# A nanobody against an Orc1-like AAA ATPase domain

The target was an Orc1-like AAA ATPase domain-containing protein from Planosporangium: MLIVTDCDETVPVTEHLPGATSPDVYHDRWLDGRRQRLYTAREWLLAGGCALLYGPVGVGKSAALDMVTATAIQSRVLRWAPTVRDADRRFAFLVGLLGAVSPAELDAVTGPRRQVLAAAARGELALVAPDAVRLSVLSLFRALARSRPLLVVVDDLQWVDEASADVLRFVSSRVDDVPVQVAAAELVEPEGLPRRRALCPSPLLVVRLEPVGPTTA

The starting binder was this nanobody: QVQLVESGGGLVQAGGSLRLSCAASGRNSSIVMAGWFRQAPGKEREFVAVVFNYEGNTDYAHSVKGRFTISRDNAKNTVYLQMNSLKPEDTAVYYCAVLALANRRGVYEYWGQGTQVTVSS

The two are predicted to dock like this:
């Protein structure tokens, strides 16, 4: 199992044992491995980090994402789960995600960027220049994070359409100075690695979920 | 970095009690969980008990449940293991361990040096 703690980098967990002269690989020895990994991810989010849970079909990624994010009661939460049909629809993820943003929250963004975000609320982003969408979403996330941490929760990260993914990537690299966090789940092939870590801000904890039952489960 | 120092071990008669302490020191780190492990001669190190930082939930190995109680004192940055109804089978070196988020750079396992517990009949 691989845990990545800083932007697209892999950092092994270091074990300091009596007499040890080099780092050792992180082990699931405290509890069953699933509980240990999920409690770690939850504490990581509480400390201000981001988390990406990944695994094949049937490992309970949605339930794990719910468990990990359950303690974010003091955060402003934006949550969306794109479907496979959304993956080919320009900005479908952002339109869905931003549907929960209230008019009062939009008022915290001024000027032309507010008009772009209002267009998102109407489902009309397809005609807006991508640069305007990027800057407007960045402004919104910064505004939402001013009074309390913003947590964006994305189930099925693999189905985020490419236009929205570009925006998330842009925003995620530009929020290291504000409490904007992402917790996400990504479907991969068996033995596969996640492909969408760059959509999440750093520091990012990447957590593999393993099948919990027989091979058909 | 986190440094862990166990104390409280010793010789005790079967049926007796001991209280182990684990003092954590070093730079401020976010501790995810803290716990105790033990290793008897010729055996592999085994899990004994764990306490989680945020919720304070605990869990125990089956062999010690009902007899041992883990607790923590956040003001003293110390984890305790109260061991009651001790049996000769509990004889081992007991190690304190923590899983910590060091400076938002990674997840680290830290171990103490161990303290000997000997239970005589």
């Amino acid at each position: 199992m691989l845990i990545v703690t800083d932007c697209d980098e892999t950092v092994p967990v270091t074990e300091h044992l009596p007499g040890a002269t080099s780092p050792d690989v992180y082990h699931d020895r405290w509890l069953d491995g699933r509980r240990q990994r999920l409690y770690t991810a939850r504490e990581w989010l509480l400390a201000g980090g981001c988390a990406l849970l990944y695994g094949p079909v049937g490992v309970g990624k949605s339930a794990a994402l719910d468990m990990v994010t359950a303690t974010a009661i003091q955060s402003r939460v934006l949550r969306w789960a794109p479907t496979v049909r959304d993956a080919d629809r320009r900005f479908a993820f952002l339109v869905g995600l931003l549907g929960a943003v209230s008019p009062a929250e939009l008022d915290a963004v001024t000027g032309p960027r507010r008009q772009v975000l209002a267009a998102a609320a109407r489902g009309e982003l397809a005609l807006v220049a991508p640069d305007a969408v990027r800057l407007s979403v960045l402004s919104l996330f910064r505004a939402l994070a001013r009074s309390r941490p913003l947590l964006v929760v994305v189930d099925d990260l693999q189905w985020v359409d490419e236009a929205s993914a570009d925006v998330l990537r842009f925003v995620s690299s530009r929020v290291d100075d504000v409490p904007v966090q992402v917790a996400a789940a990504e479907l991969v092939e068996p033995e596969g690695l996640p492909r969408r870590r760059a959509l999440c801000p750093s520091p990012l904890l990447v957590v593999r979920l393993e099948p919990v039952g027989p091979t058909t489960a | 970095q986190v440094q862990l120092v166990e104390s409280g071990g010793g010789l005790v008669q079967a049926g007796g009690s001991l209280r182990l302490s684990c003092a954590a020191s070093g730079r401020n780190s976010s501790i995810v969980m803290a716990g105790w492990f033990r290793q008897a001669p010729g055996k592999e190190r085994e899990f004994v008990a764990v306490v989680f930082n945020y919720e304070g939930n605990t869990d125990y190995a089956h062999s010690v449940k009902g007899r041992f109680t883990i607790s923590r004192d956040n003001a003293k940055n110390t984890v305790y293991l109260q061991m009651n109804s001790l049996k000769p089978e509990d004889t081992a070196v007991y190690y304190c361990a923590v899983l910590a988020l060091a400076n938002r750079r990674g997840v680290y396992e830290y171990w103490g040096q161990g303290t000997q517990v000997t239970v005589s009949s």

The site comprised a target helix running through Arg35, Tyr39, Glu43 and Trp44, and a neighbouring loop carrying Arg29, Trp30 and Leu31. CDR2 lay mainly along the helix, the framework met the loop, and CDR1 and CDR3 reached both. Numbering is sequential along each chain, not by an antibody scheme.

All structures and outcomes here were computed, not measured. Each mutant was built on and compared with the best design so far, called the reference.

## The helix face

The first mutant carried N57P, replacing a CDR2 asparagine that grazed target Tyr39. The prediction was much weaker binding, and no reliable bound arrangement emerged. So light a contact hardly explains this; more likely, proline's restricted backbone and missing amide hydrogen distorted CDR2.

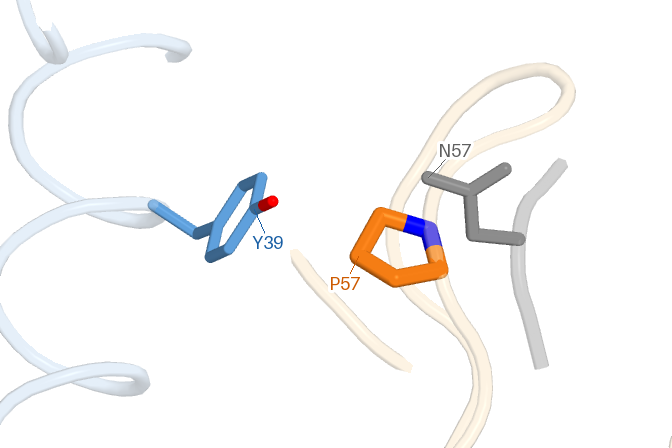
N57P beside target Tyr39, with the old side chain gray, the new one orange and target residues blue. Each close-up shows one of several predicted models, with close polar atoms joined by dashes; the discussion ignores those that don't recur across predictions.

The next mutant combined F52Y and V107A. Binder Phe52 had rested against target Leu31 and Tyr39, and binder Val107 against target Thr40. With both changes, the binder was expected to bind far better, and it became the reference. It settled differently, with Tyr52 against target Tyr39 and Glu43, and Ala107 against target Trp44. Binder Ser30 reached target Ala47, and binder Asn53 gained a backbone hydrogen bond to target Glu43. A more polar ring and a smaller CDR3 side chain may have allowed a closer fit, though this mutant could not apportion the credit.

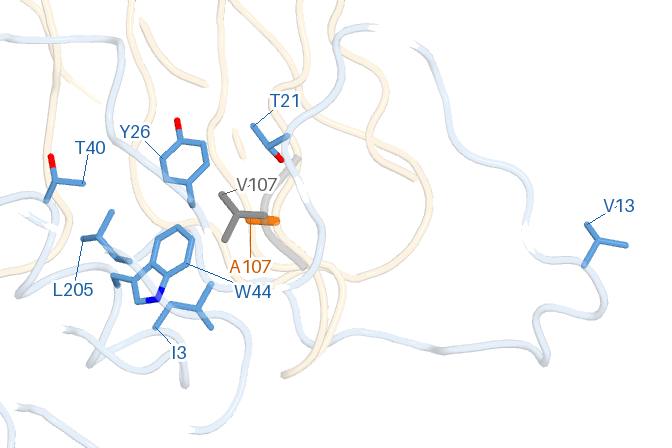
V107A with target Val13, Tyr26, Thr40 and Trp44.

Y52F then removed the hydroxyl from the binder ring lying against target Tyr39 and Glu43. This made predicted binding weaker. The binder shifted, and Phe52 touched target Leu31 and Thr40 as well, so a wider spread of contacts was no advantage. Tyrosine probably suited this partly polar surface better, although no specific hydrogen bond accounted for the difference.

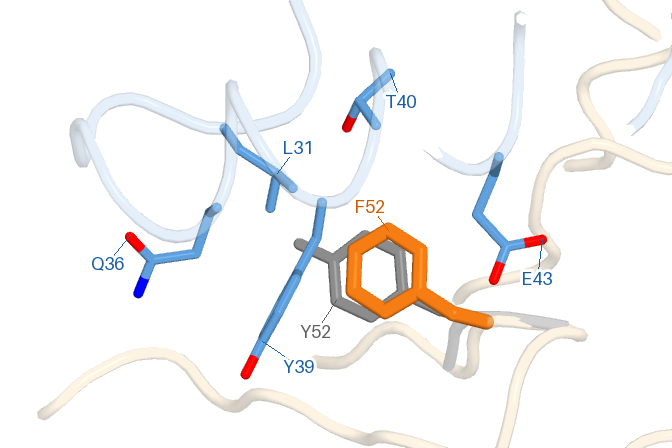
Y52F with target Leu31, Tyr39, Thr40 and Glu43.

## Around target Trp30

V50P replaced a binder valine that sat against target Trp30. The mutant fell far short of the reference in the model, which could not place it with confidence. Valine suits a β-strand, whereas proline interrupts its hydrogen bonding, so the substitution probably disturbed the support beneath CDR2.

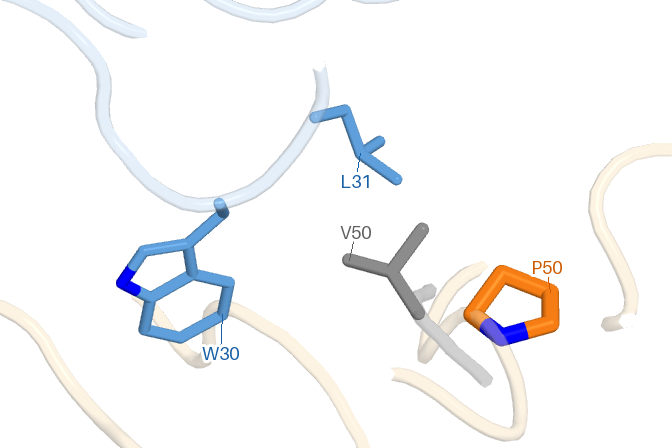
V50P laid onto the earlier design's pose, with target Trp30 and Leu31.

Another mutant paired A34P with Y52F. Binder Ala34 had only brushed target Trp30, while Tyr52 lay against target Tyr39 and Glu43. With both in place, predicted binding was far poorer. Phe52 kept those neighbours, but Pro34 had no consistent partner, and the repositioned binder lost contacts with target Trp30, Arg42 and Ala47. Since Y52F alone had cost less, proline probably added damage by straining the end of CDR1.

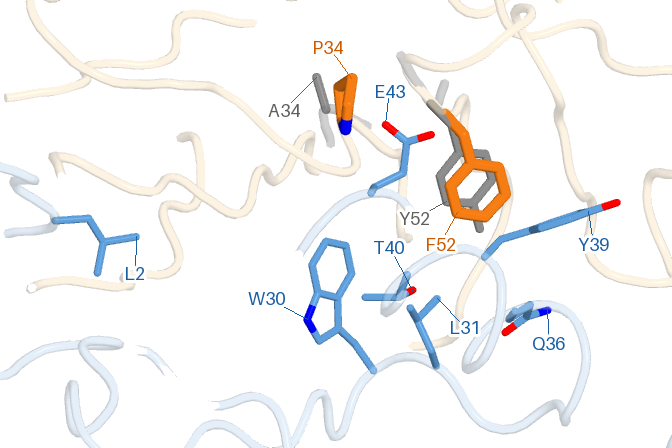
A34P and Y52F with target Trp30, Leu31, Tyr39 and Glu43.

In CDR3, L99R was tested with R105L. Binder Leu99 had touched target Tyr26, and Arg105 had no regular partner. The predicted call was essentially no change, so the reference stayed. The binder moved, bringing Arg99 against target Trp30 and binder Tyr108 against target Glu15, while Leu105 remained unengaged. Arginine can lie along an aromatic ring, so one contact may simply have replaced another.

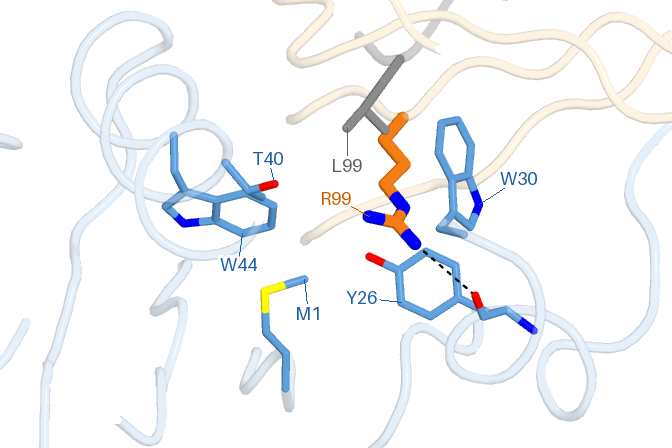
L99R with target Tyr26, Trp30, Thr40 and Trp44.

V50Y and Y108S came together, changing the binder valine on target Trp30 and a tyrosine with no persistent contact. This mutant was expected to bind much worse. Tyr50 reached target Trp30 and Gln36, and Ser108 found no partner. Binder Tyr52 gained hydrogen bonds, but Met33 left target Thr40 and Tyr54 left target Arg42 and Thr71. The larger ring at 50 may have levered the binder out of position, though Y108S could have contributed.

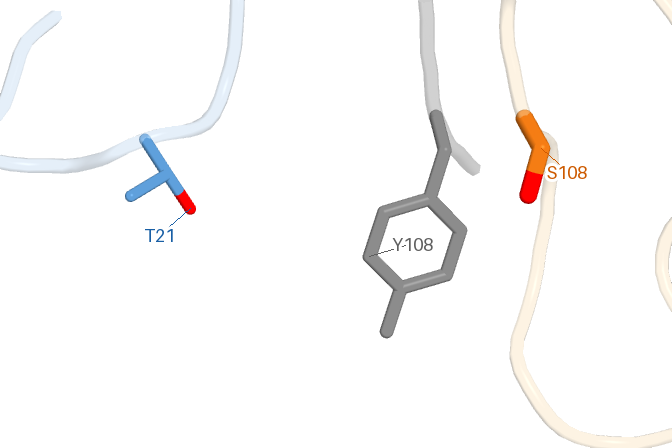
Y108S with target Thr21.

A34M lengthened the binder alanine at the margin of target Trp30. It made computed binding stronger, and the mutant became the reference. Met34 still only brushed Trp30, and binder Leu99 lost target Tyr26 as the complex adjusted, so the contacts did not explain the gain. This position usually faces a nanobody's core, where methionine may have supported CDR1 better than alanine or proline.

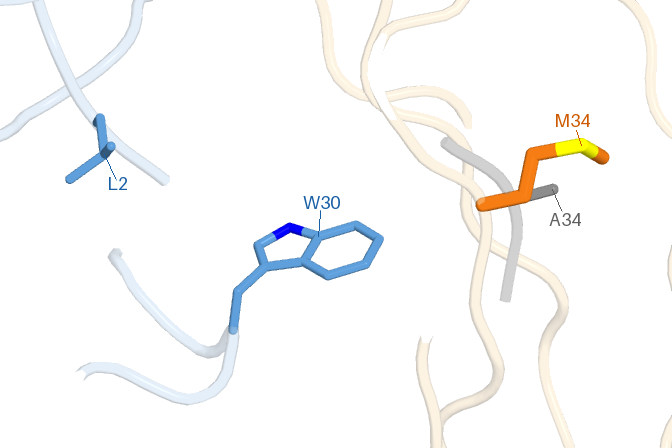
A34M with target Leu2 and Trp30.

## CDR3 and its neighbours

N103R replaced a binder asparagine in glancing contact with target Asp176. In the model, the mutant performed like the reference and was not kept. Arg103 hydrogen-bonded to the backbone of target Asp177, and a shift gave binder Thr58 a backbone hydrogen bond to target Arg35. Exposed hydrogen bonds compete with water, which may be why these brought no clear benefit.

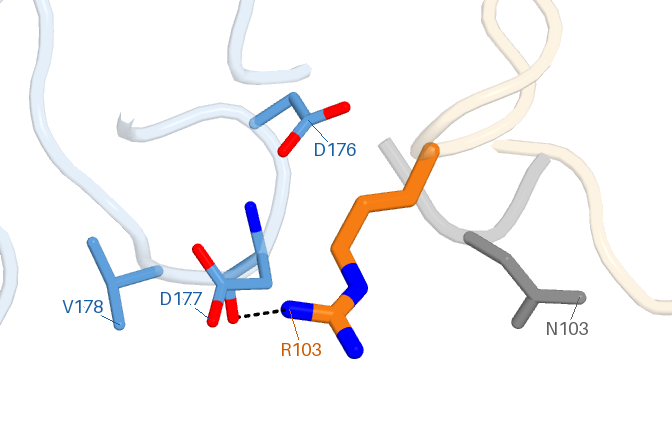
N103R with target Asp176, Asp177 and Val178.

L99I altered the branching of a binder leucine that by then leaned on target Trp44. With isoleucine in place, the binder was predicted to outperform the reference, and replaced it. Ile99 lay against target Trp30. Binder Tyr52 gained target Thr40, and Tyr54 exchanged target Arg42 for Glu43 and Ala47, while binder Asn53 lost some contact with Glu43. Arginine had also reached Trp30 without a gain, so the advantage probably came from isoleucine's compact, β-branched shape.

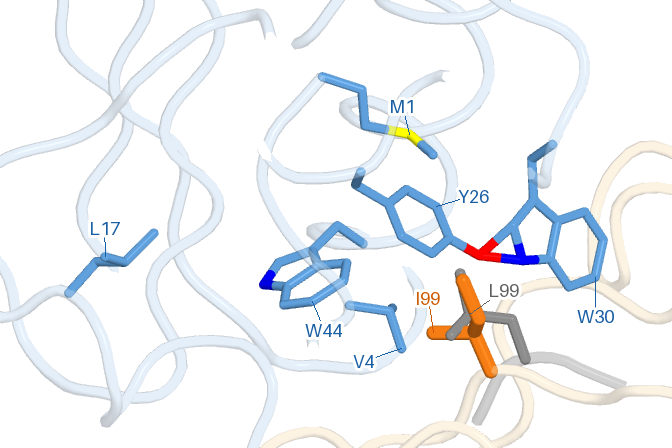
L99I with target Tyr26, Trp30 and Trp44.

M33L and E109S changed two binder partners of target Trp30: Met33 lay against it and Glu109 hydrogen-bonded to it. The prediction was a large loss of binding. Leu33 kept its contact, but Ser109 bonded to target Tyr26 instead. The displaced binder gained a salt bridge from Arg105 to target Asp176, while its Phe37 left target Arg29 and its Asp59 left target Leu31. Serine was probably too short to reach the tryptophan, but leucine's different shape could also have mattered.

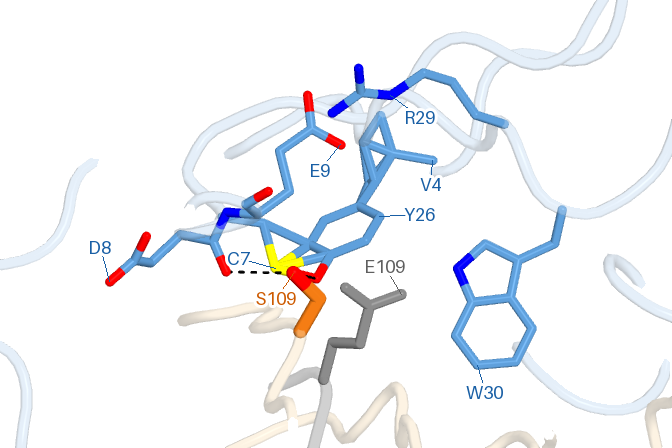
E109S with target Tyr26, Arg29 and Trp30.

I99L was next combined with N103S. Binder Ile99 had rested on target Trp30, and Asn103 had skimmed target Asp176. The binder was expected to bind worse with this pair. Leu99 only grazed target Trp30 and Trp44, Ser103 had no lasting partner, and the contacts that binder Tyr52 and Tyr54 had gained with isoleucine disappeared. This largely reversed L99I, making position 99 the likelier cause.

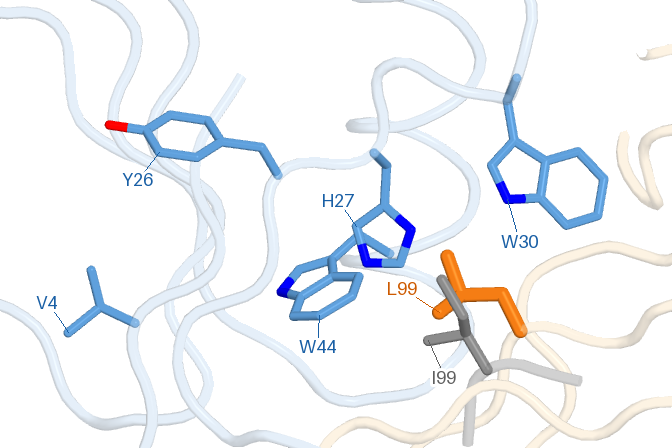
I99L with target Tyr26, Trp30 and Trp44.

A107F put a large ring in place of the binder alanine tucked against target Val13 and Trp44. It made predicted binding much weaker. Phe107 touched Trp44 but not Val13, and the binder shifted, pulling Tyr52 off target Thr40 and Tyr54 off target Glu43 and Ala47. The space probably favored a small residue, consistent with the earlier gain that included V107A.

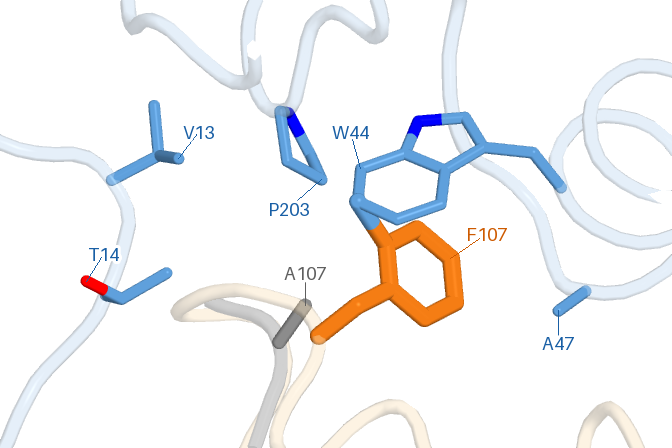
A107F with target Val13, Trp44, Ala47 and Pro203.

## Across the helix and the flanking loops

E55R and N57L were made together in CDR2. Binder Glu55 had formed a salt bridge with target Arg42, touched Leu46 and made a backbone hydrogen bond to Glu43, despite their like charges. Binder Asn57 had lain against target Tyr39. The mutant fell far below the reference in predicted binding. Leu57 kept Tyr39, but Arg55 held no stable contact. Reversing the charge beside Arg42 was the likely cause, although it was not tested alone.

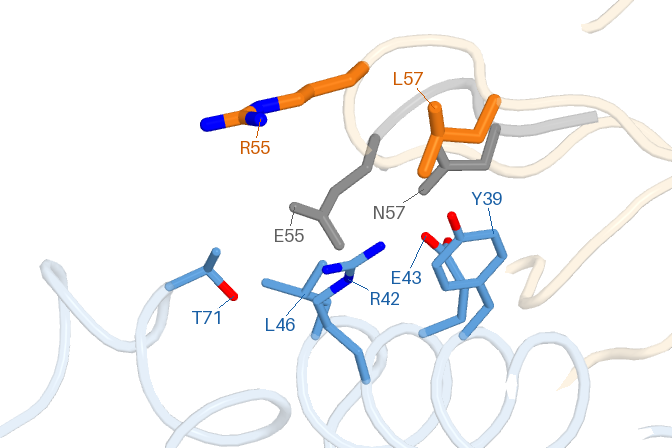
E55R and N57L with target Tyr39, Arg42, Glu43 and Leu46.

M33A shortened the binder methionine on target Trp30. With alanine there, modelled binding was far worse. Ala33 still touched Trp30, but the binder moved: Glu109 lost its hydrogen bond to that tryptophan, and Phe47 and Asp59 lost target Leu31. A new hydrogen bond from binder Tyr52 to target Thr40 did not compensate. Methionine's long, flexible chain probably filled this space in a way that alanine, and perhaps leucine, could not.

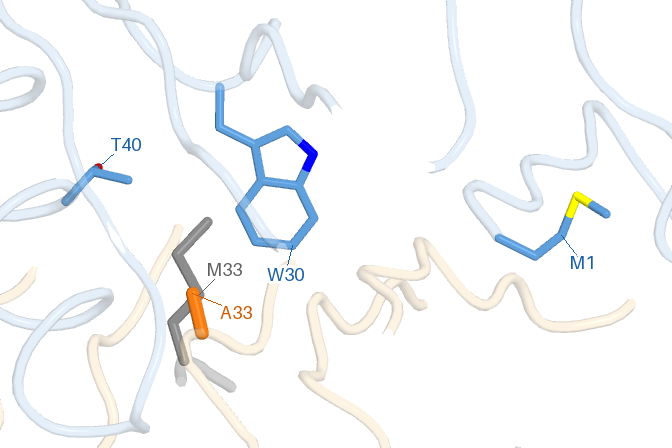
M33A with target Met1, Trp30 and Thr40.

R104G removed a binder side chain that lay along target Val178 and Pro179 and hydrogen-bonded to the Val178 backbone. The predicted call was no real change, and the reference was retained. Gly104 merely grazed target Asp176. As at position 103, contacts on this rim seemed to contribute little, perhaps because ordering an exposed arginine costs about as much as it returns.

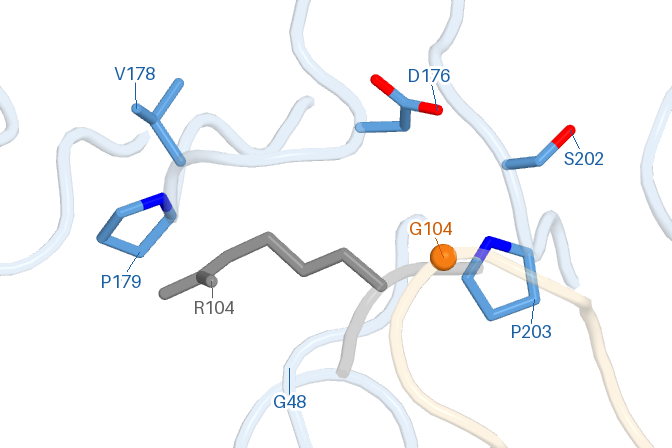
R104G with target Asp176, Val178 and Pro179.

V50P was also tried with Y110L. Binder Val50 had touched target Trp30, and Tyr110 target Thr10. This mutant was expected to bind far worse. Pro50 made only faint contact with target Leu31, and Leu110 had no dependable partner. The binder moved, with Ser30 leaving target Ala47 and Tyr52 leaving target Thr40 and Glu43. V50P alone had already been very damaging in an earlier reference, so the effect of Y110L remained unclear.

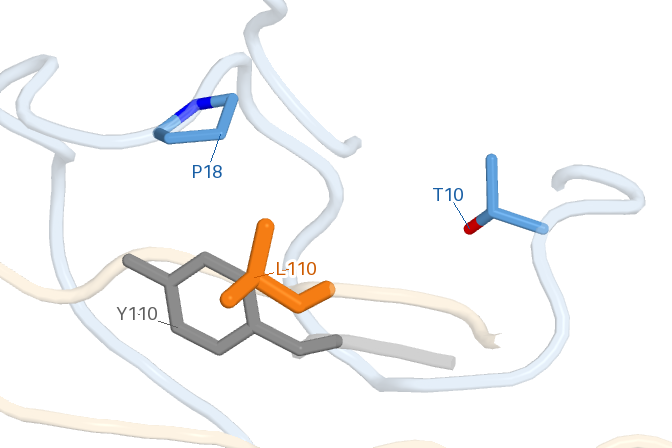
Y110L with target Thr10 and Pro18.

## What the target wants from a binder

The best design carried A34M, F52Y, L99I and V107A. It was predicted to bind far better than the start, with a confidently modelled interface. Its sequence was: QVQLVESGGGLVQAGGSLRLSCAASGRNSSIVMMGWFRQAPGKEREFVAVVYNYEGNTDYAHSVKGRFTISRDNAKNTVYLQMNSLKPEDTAVYYCAVIALANRRGAYEYWGQGTQVTVSS

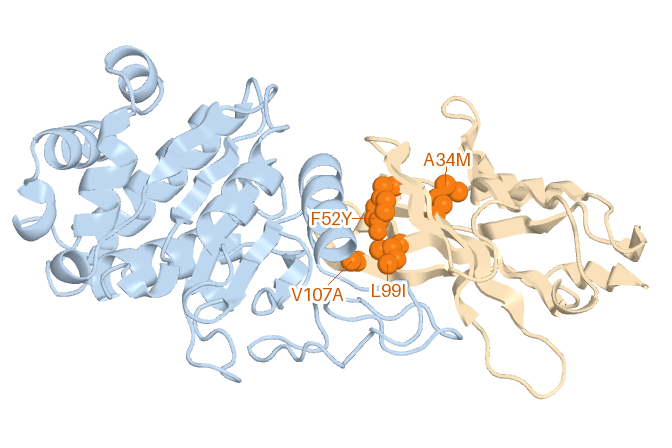
The final complex, with the target pale blue, the binder pale orange and side chains that differ from the start as orange spheres.

The predictions favored a closely fitted hydrophobic surround for target Trp30, with methionine at binder position 33, valine at 50 and isoleucine at 99. Binder Phe37 and Phe47 completed it but were never varied. Methionine was preferred at 34, probably as internal support, and Glu109 supplied a hydrogen bond to the tryptophan, though its value was not isolated.

Along the target helix, the predictions favored tyrosine at binder position 52, against Tyr39, Thr40 and Glu43, and a small residue at 107, beside Trp44. They also supported keeping an acid at 55, facing target Arg42, although that evidence came from a double mutant. Binder Tyr54 and the salt bridge from Asp59 to target Arg35 went untested.

The changes to avoid, on these predictions, were proline at binder positions 50 and 57 and probably 34, alanine at 33, and bulk at 107 and probably 50. Arginine's contacts from 103 and 104 made little difference, and extra hydrogen bonds did not rescue mutants that lost their fit against target Trp30 and the helix.